Interviewer: This site mixes greasy side chains with charged ones, so a binder has to cover the former without stranding the latter. The protein is an excisionase family DNA-binding protein from Selenomonas, possibly just one domain of it, and the binder is an 88-residue minibinder.

The target sequence is MSKECDVLIMDDADRLLSVAEVATRMRTTQPFVRELIVCGFLGAISFGKNRRVPKSELNRFFSQYLGEDLPELLAERIAQREGCVGGGVFGVGRG

The starting binder is SSAERKIERIRAIIREALREARGNRVYAGYFYIARRNLEYVVEGGLDEDDLKDQLDFLRMIRERVRSDPRLARKAEEMMRLVRELLAQ

Co-folded model of the target and the binder:
Amino acid sequence: MSKECDVLIMDDADRLLSVAEVATRMRTTQPFVRELIVCGFLGAISFGKNRRVPKSELNRFFSQYLGEDLPELLAERIAQREGCVGGGVFGVGRG
Amino acid sequence: SSAERKIERIRAIIREALREARGNRVYAGYFYIARRNLEYVVEGGLDEDDLKDQLDFLRMIRERVRSDPRLARKAEEMMRLVRELLAQ
């Protein structure tokens, strides 16, 4: 009896959430969550093409970025990466 | 036929938006992400669920750049084009 209670408690903390479930909890879109994972803001475990986020990792992520504007942070990191390459479509006359 | 034209129009709008967003790294970042997501949708064959996600993402961009009416209008135009793709 006590062992099954212990397992249930541990399973709740390590429950793996899909990208869709994370997006729902964050009230955002799946592309946004995918970018958070790709850019290293949020950790995930890969199962082939599927990504799973441990509930404990989501909780750590929330704690780490409490008070931050995530869309701005993500946009800034992506812009840094694209700006460094100088992508051909970013024509401001400098090349 | 017209789907390829719409995709090319969205690409062109993103290029123009990136030009207009120079000097605002965050705004430029939003349109870079929009470009990455567009190409994901194209590679997936314009899947309906991917198009719906792209539409939702563009709506977030419109709200985030609303202080720049030119960029907000560009996000809105891309949303219209994505809705047209969904109607096909």
């Amino acid at each position: 009896m006590s062992k099954e209670c212990d397992v249930l408690i541990m399973d709740d903390a390590d429950r793996l959430l899909s990208v869709a479930e994370v997006a729902t909890r964050m009230r955002t879109t799946q592309p946004f969550v995918r970018e958070l994972i790709v850019c290293g803001f949020l950790g995930a475990i890969s199962f082939g093409k599927n990504r799973r986020v441990p509930k404990s990792e989501l909780n750590r992520f929330f704690s780490q970025y409490l008070g931050e504007d995530l869309p701005e942070l993500l946009a800034e990191r992506i812009a840094q990466r694209e700006g460094c390459v100088g992508g051909g479509v970013f024509g401001v006359g400098r090349g | 036929s017209s789907a390829e034209r719409k995709i090319e129009r969205i690409r062109a709008i993103i290029r123009e938006a990136l030009r207009e967003a120079r000097g605002n790294r965050v705004y430029a970042g939003y349109f870079y992400i929009a470009r990455r997501n567009l190409e994901y949708v194209v590679e997936g064959g314009l899947d309906e669920d991917d198009l719906k996600d792209q539409l939702d993402f563009l709506r977030m961009i419109r709200e985030r750049v609303r202080s720049d009416p030119r960029l907000a209008r560009k996000a809105e135009e891309m949303m219209r084009l994505v809705r047209e793709l969904l109607a096909q």

How do they meet?

Designer: The binder's second and third helices lie across a mostly helical surface that includes the target's Pro31, Phe32, Glu35, Ile78 and Glu82. All the structures and outcomes here are computed predictions, plausible but unconfirmed by measurement.

Interviewer: Take the binder substitutions D53N and R59E. Asp53 rests against target Pro31, while Arg59 has no stable partner on the target.

Designer: Predicted affinity increases, and this candidate becomes the current lead. Asn53 grazes target Thr28 and Thr29, and Glu59 stays unengaged. Binder Arg25 gains a salt bridge to target Glu76 as binder Arg35 loses its bridge to Glu82. These contacts don't explain the gain or show which substitution matters.

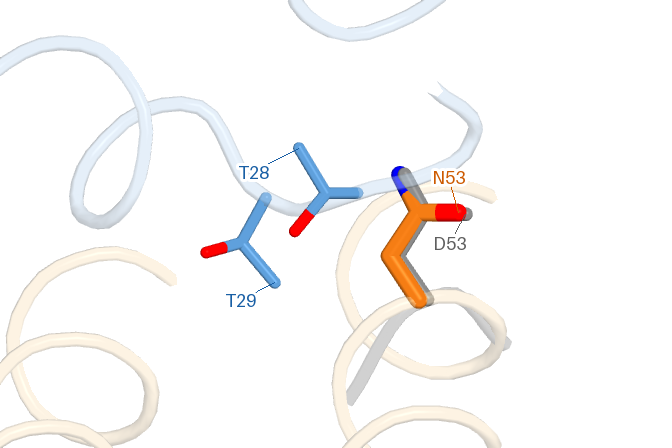
D53N near target Thr28 and Thr29, with the earlier binder overlaid on the new pose, the old side chain gray, the new one orange and target residues blue. Each close-up shows one of several predicted models, with close polar atoms joined by dashes; a bond that most other predictions lack is treated as absent in the text.

Interviewer: What about R25M with Y40Q? Arg25 has that bridge to target Glu76, and Tyr40 lies against target Gln30 and Pro31, hydrogen-bonding to Gln30.

Designer: The candidate scores far below the current lead. Met25 touches target Glu76, Ala79 and Gln80 but cannot form a salt bridge, and Gln40 only brushes target Arg34. Losing either the charge or the ring could be responsible.

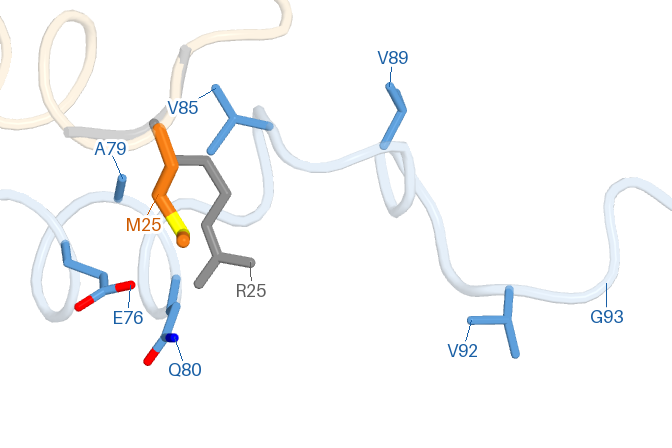
R25M with target Glu76, Ala79 and Gln80.

Interviewer: And Y30H with F57Y? Tyr30 contacts target Pro71, Glu72 and Ala75, and Phe57 meets target Phe32.

Designer: It is much less likely to bind, by the model. His30 keeps Pro71 and Ala75 and hydrogen-bonds to Glu72, while Tyr57 still meets Phe32. The contacts offer little explanation, though both rings are more polar and may cost more to bury.

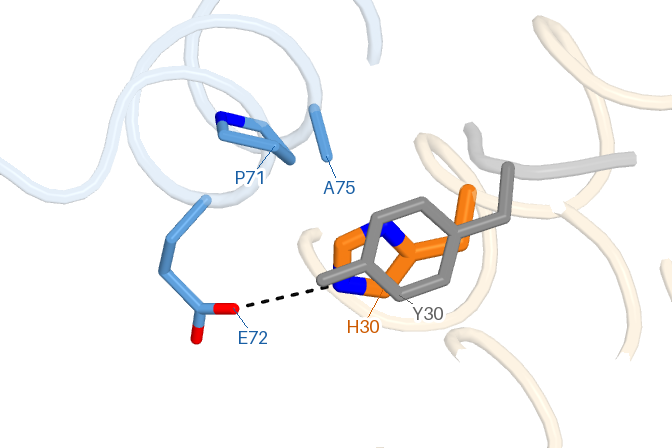
Y30H with target Pro71, Glu72 and Ala75.

Interviewer: Suppose Y40V comes alone, replacing the ring that sits against target Gln30 and Pro31.

Designer: Predicted affinity decreases sharply. Val40 hardly reaches Pro31, and the hydrogen bond to Gln30 is gone. Binder Asn37 also loses target Thr29, and binder Ile33 loses target Phe32. Tyrosine probably supplies reach and helps seat its neighbors.

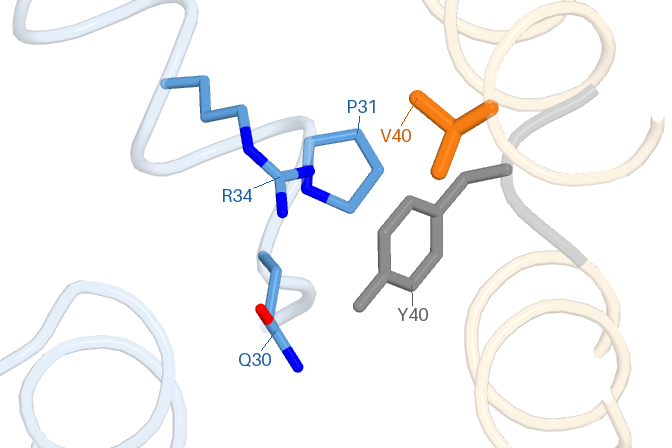
Y40V with target Gln30, Pro31 and Arg34.

Interviewer: How about Y32F and R64K? Tyr32 lies along target Ile78, Ala79 and Glu82. Arg64 bridges to target Asp69 and touches Pro71.

Designer: This one scores about level with the current lead, which stays. Phe32 on the binder retains Ile78 and Glu82, and Lys64 retains the bridge. Preserving the ring and the charge appears sufficient here.

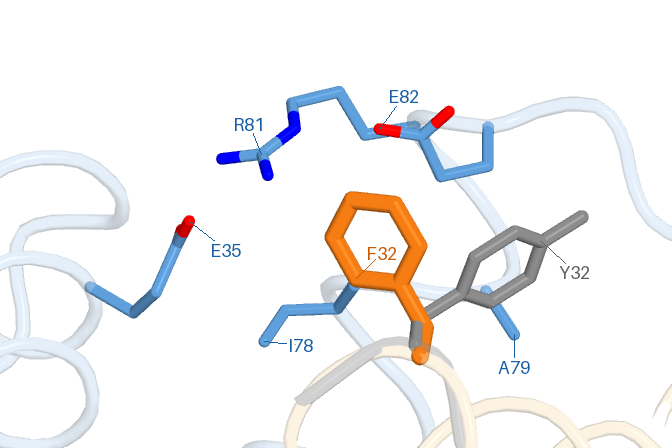
Y32F with target Ile78, Ala79 and Glu82.

Interviewer: What does F57N do, given that Phe57 leans on target Phe32?

Designer: We expect a far weaker binder. Asn57 hydrogen-bonds to target Thr29 but gives up Phe32. An amide that already bonds well to water likely cannot repay the loss of a buried aromatic ring.

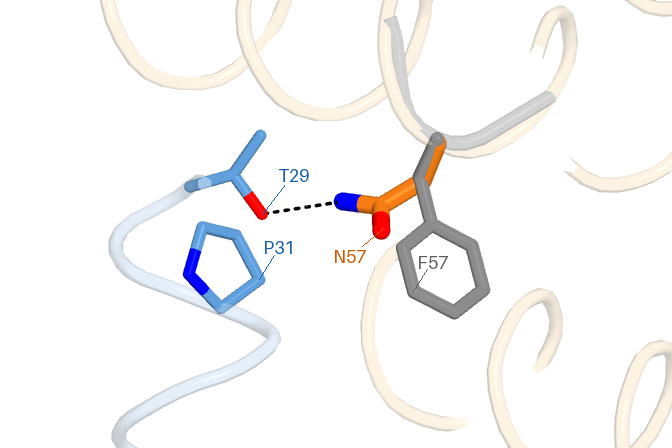
F57N near target Thr29 and Pro31, with the earlier binder overlaid on the new pose.

Interviewer: Consider R36H. Arg36 forms salt bridges with target Glu35 and Glu82, but also sits near the positive charge of target Arg81.

Designer: Predicted affinity decreases. His36 touches Glu35 without bridging to either glutamate, and binder Arg25 loses its bridge too. Histidine is shorter and mostly neutral, so the lost attraction seems to outweigh any relief from repulsion.

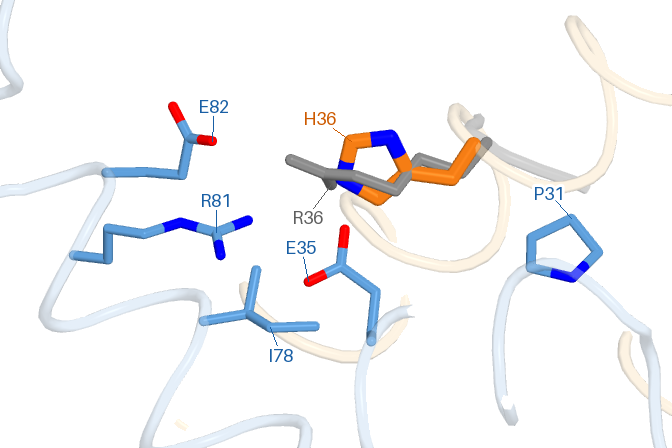
R36H with target Glu35, Arg81 and Glu82.

Interviewer: And G29A? Gly29, in the second helix, just skims target Ala75 and Ala79.

Designer: The candidate is more likely to bind, by the model, and becomes the current lead. Ala29 settles against Ala75 and the binder repositions. Its Val26 gains target Pro71 and its Ile33 gains target Pro31, although Tyr30 and Tyr32 shed some contacts. The methyl group plausibly fills a gap, and alanine also favors a helix more than glycine does.

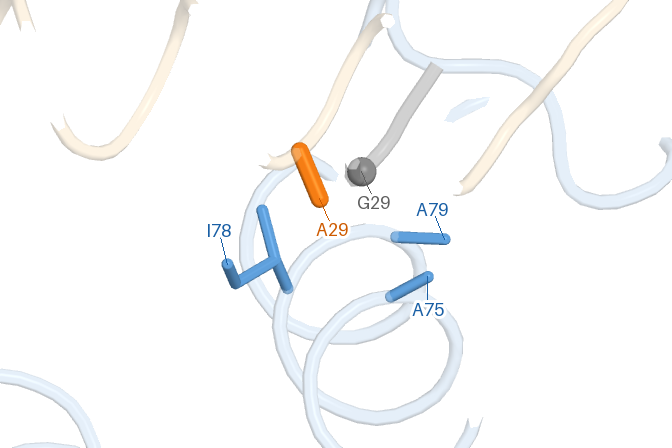
G29A with target Ala75, Ile78 and Ala79.

Interviewer: What happens with L18N and Y32W? Leu18, in the first helix, has no lasting target contact. Tyr32 now touches target Ile78 and Glu82.

Designer: It scores well below the current lead. Trp32 reaches target Glu35, Ile78, Phe90 and Arg94, and Asn18 grazes target Val89. The binder moves, and its Val26 loses target Pro71 and Glu72. The larger ring may displace the helix, or losing leucine may loosen the binder's fold.

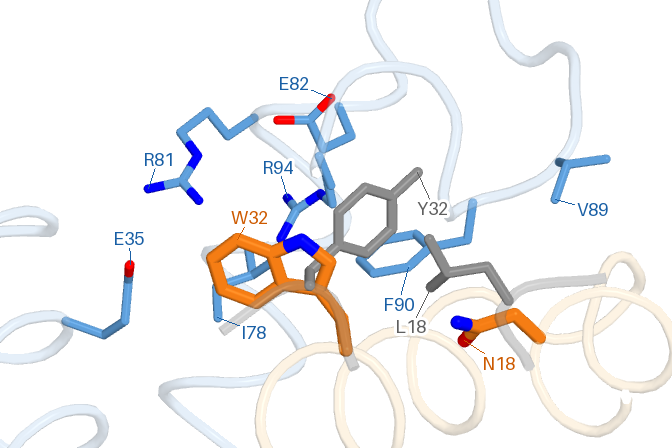
Y32W and L18N with target Glu35, Ile78, Val89, Phe90 and Arg94.

Interviewer: Take N37Q with F57T. Asn37 touches target Pro31 and hydrogen-bonds to target Arg34, while Phe57 now covers target Thr29, Pro31 and Phe32.

Designer: Binding is far less likely, by the model, which cannot place this binder reliably. There are no contacts to interpret. Losing the Phe57 ring is a reasonable suspect given F57N, but Gln37 could contribute.

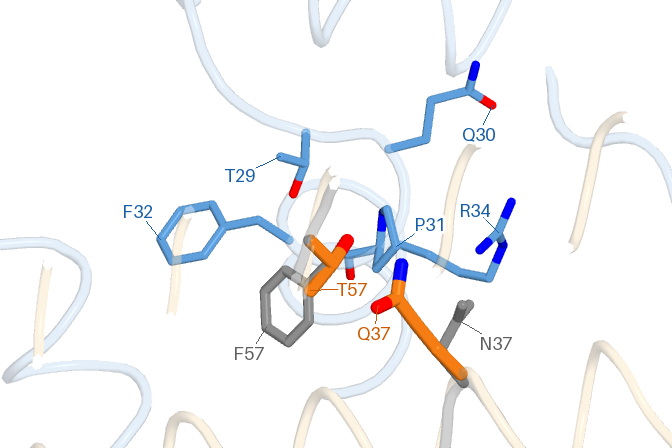
N37Q and F57T, overlaid on the earlier design's pose, near target Thr29, Pro31, Phe32 and Arg34.

Interviewer: How do R25E and F57R fare? Arg25 now bridges to target Glu72 and touches Ala75, and Phe57 covers the patch around target Pro31.

Designer: Predicted affinity decreases steeply, and no dependable binding arrangement emerges. Glu25 would face another acid, and Arg57 would put a charge on a largely nonpolar patch. Either might be enough.

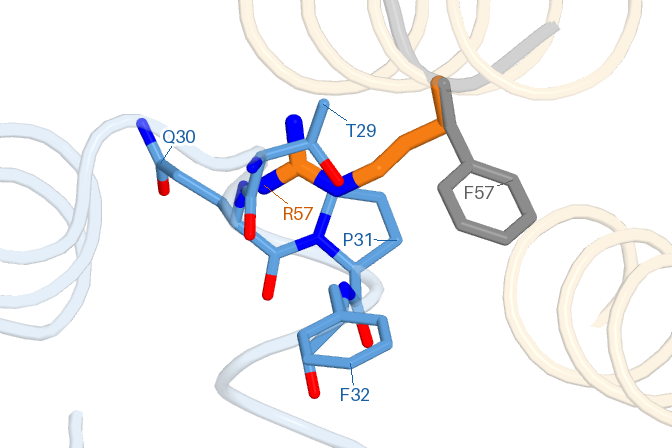
F57R, overlaid on the earlier design's pose, near target Thr29, Pro31 and Phe32.

Interviewer: And Y32R with D50Q? Tyr32 rests on target Ile78 and Glu82, and Asp50 pairs with target Lys49.

Designer: This is expected to be a much weaker binder, and its position on the target is uncertain. Arginine may cover Ile78 less well than a ring, and glutamine cannot keep the salt bridge, but the effects can't be separated.

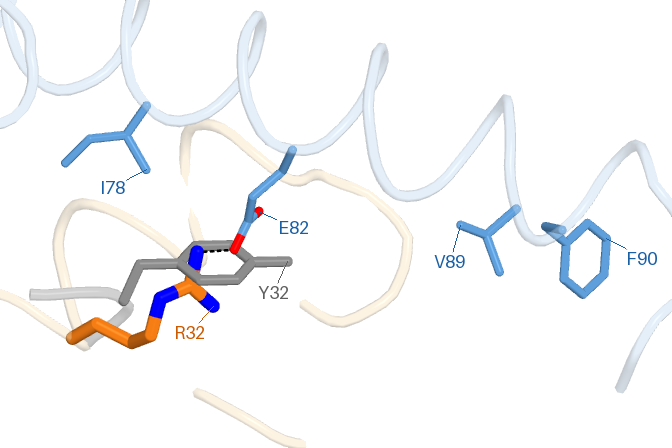
Y32R with target Ile78, Glu82, Val89 and Phe90.

Interviewer: What of Y30I and Y40K? In the current lead, Tyr30 only brushes target Pro71, and Tyr40 lies against target Arg34 and Lys49.

Designer: The candidate scores below the current lead. Ile30 makes no lasting contact, and Lys40 touches Arg34, bringing like charges together. Binder Asp50 loses Lys49, and binder Phe57 loses target Phe32. Repulsion may play a part, along with the missing rings.

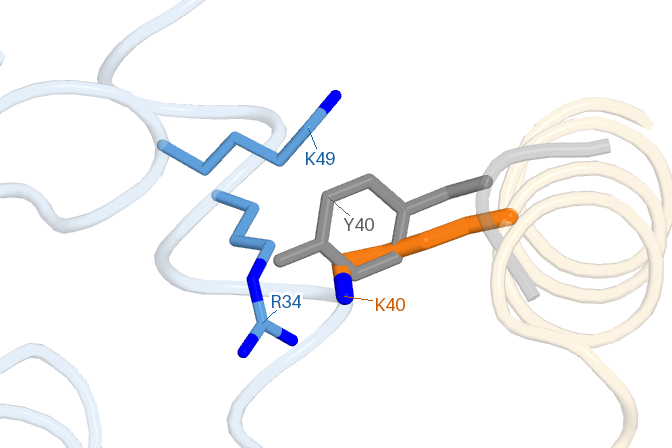
Y40K with target Arg34 and Lys49.

Interviewer: With those same tyrosines, near target Pro71 and target Arg34 respectively, what about Y30F and Y40I?

Designer: Predicted affinity decreases. Phe30 finds target Phe32, but Ile40 has no stable partner, and binder Asn37 loses its hydrogen bond to Arg34. Together with Y40V, this suggests that hydrophobicity alone isn't enough at position 40.

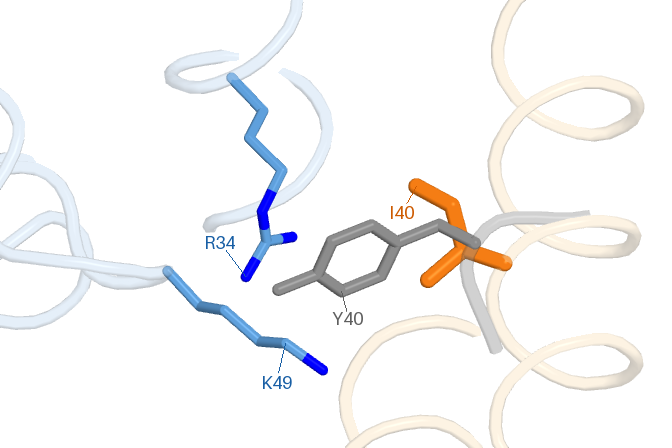
Y40I with target Arg34 and Lys49.

Interviewer: Consider L18W and D50E. Leu18 has no steady partner on the target, and Asp50 bridges to target Lys49.

Designer: It is about as likely to bind, by the model, so the current lead stays. Trp18 meets target Phe90 and Val92, and Glu50 bridges to target Arg34 instead, while binder Arg35 loses target Glu82. The new hydrophobic contacts lie in the target's glycine-rich tail, whose likely flexibility may limit their value.

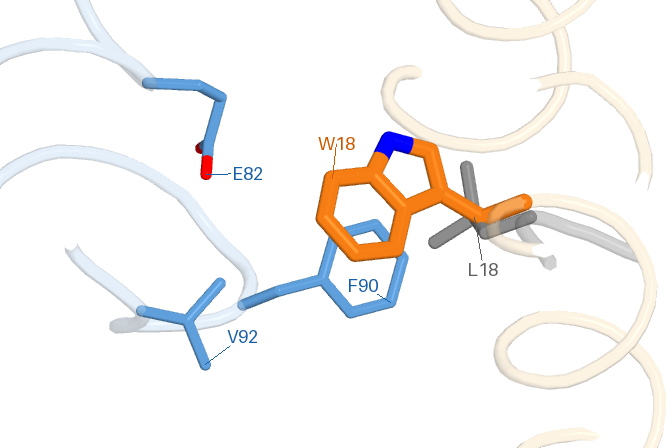
L18W with target Glu82, Phe90 and Val92.

Interviewer: And A28F with G44E? Ala28 has no regular target contact, and Gly44 skims target Lys49.

Designer: Predicted affinity is essentially unchanged, and neither substitution is kept. Phe28 finds no steady partner. Glu44 bridges to Lys49, but binder Asp50 and Tyr40 both lose that lysine, so this looks like an even trade.

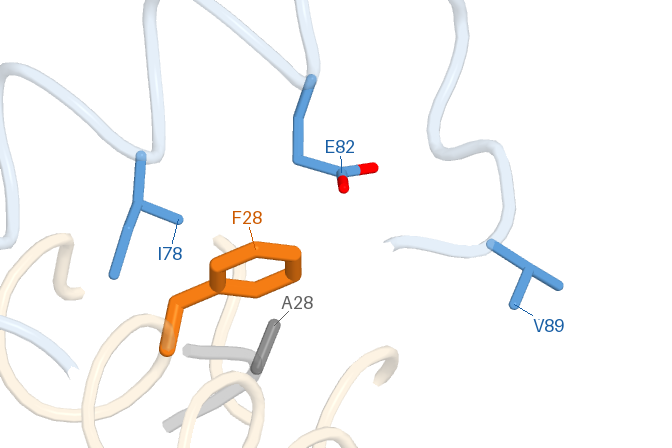
A28F with target Ile78, Glu82 and Val89.

Interviewer: What about Y40F and F57I? Tyr40 contacts target Arg34 and Lys49, and Phe57 spans target Thr29, Pro31 and Phe32.

Designer: The pair scores far below the current lead. Phe40 keeps both partners, whereas Ile57 keeps only Pro31, and binder Val26 loses target Glu72. That points toward position 57, although the missing hydroxyl at 40 could matter too.

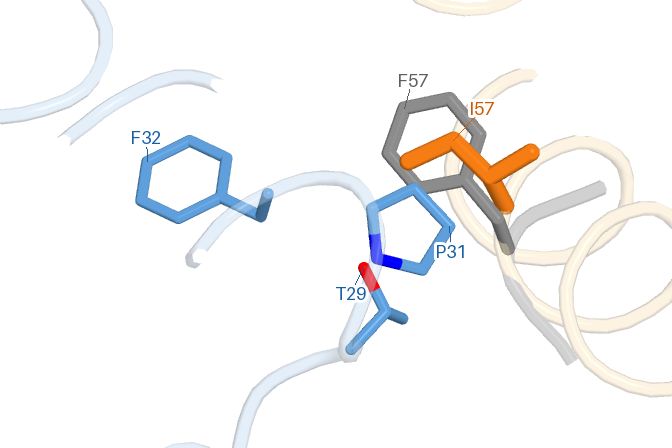
F57I with target Thr29, Pro31 and Phe32.

Interviewer: Suppose F57I comes with D56G instead. Asp56 grazes target Thr29, next to the patch that Phe57 covers.

Designer: A far weaker binder is expected. Gly56 still grazes Thr29, and Ile57 touches Pro31 and Phe32, but the binder sits differently, with its Val26 leaving target Pro71 and Glu72. A branched side chain may not fit like a flat ring, and glycine may destabilize the helix.

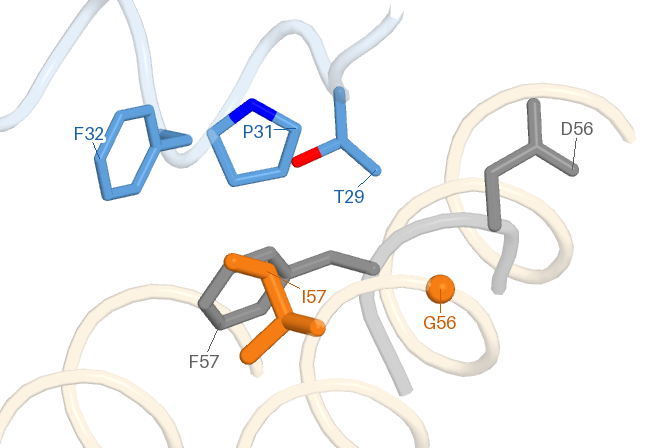
F57I and D56G with target Thr29, Pro31 and Phe32.

Interviewer: And A28Y with N37S? Ala28 has no stable target partner, while Asn37 touches target Pro31 and hydrogen-bonds to target Arg34.

Designer: Predicted affinity increases, making this the current lead. Tyr28 reaches target Cys84, and the smaller Ser37 keeps both of asparagine's interactions, though binder Asn53 loses a contact with Pro31. Added coverage or an easier fit could explain the gain, but neither substitution is seen alone.

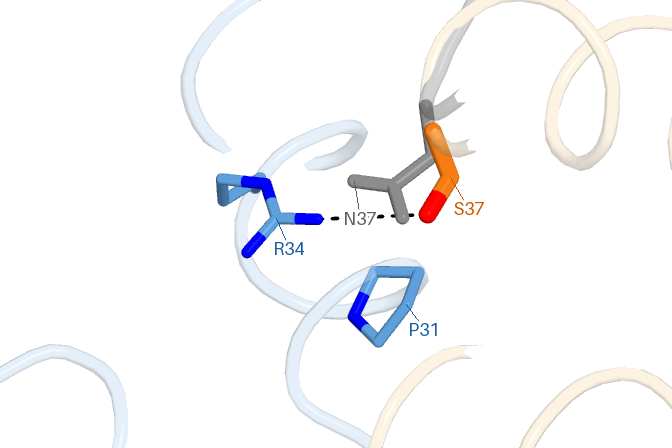
N37S with target Pro31 and Arg34.

Interviewer: Which design comes out best overall?

Designer: That one, carrying A28Y, G29A, N37S, D53N and R59E. It scores far above the starting binder, and its modelled interface is a confident one.

Its sequence is SSAERKIERIRAIIREALREARGNRVYYAYFYIARRSLEYVVEGGLDEDDLKNQLDFLEMIRERVRSDPRLARKAEEMMRLVRELLAQ

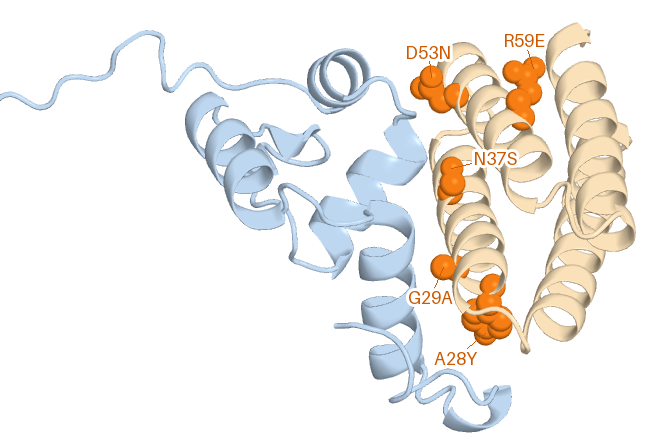
The final complex, with the target pale blue, the binder pale orange and side chains that differ from the start shown as orange spheres.

Interviewer: So what does this target want from a binder?

Designer: The predictions favor phenylalanine at binder position 57, over target Thr29 and Pro31, and tyrosine at 40, against target Arg34. Every candidate replacing either scores lower, and single substitutions support both. They also favor alanine over glycine at 29, facing target Ala75, and arginine at 36, paired with target Glu35.

Evidence from paired substitutions is less direct. It supports a positive side chain at binder position 25 near target Glu72, tyrosine or phenylalanine at 32 over target Ile78, and tyrosine at 28 together with serine at 37. Binder Val26, Tyr30 and Ile33 add nonpolar contact, though Val26 and Ile33 are never varied.

The predictions argue against swapping the key rings for small, branched or charged side chains, and against facing a target charge with its like. Extra contacts with the target's tail or a relocated salt bridge bring no evident gain, so the favored changes are those that improve the fit while keeping the central rings and charge pairs in place.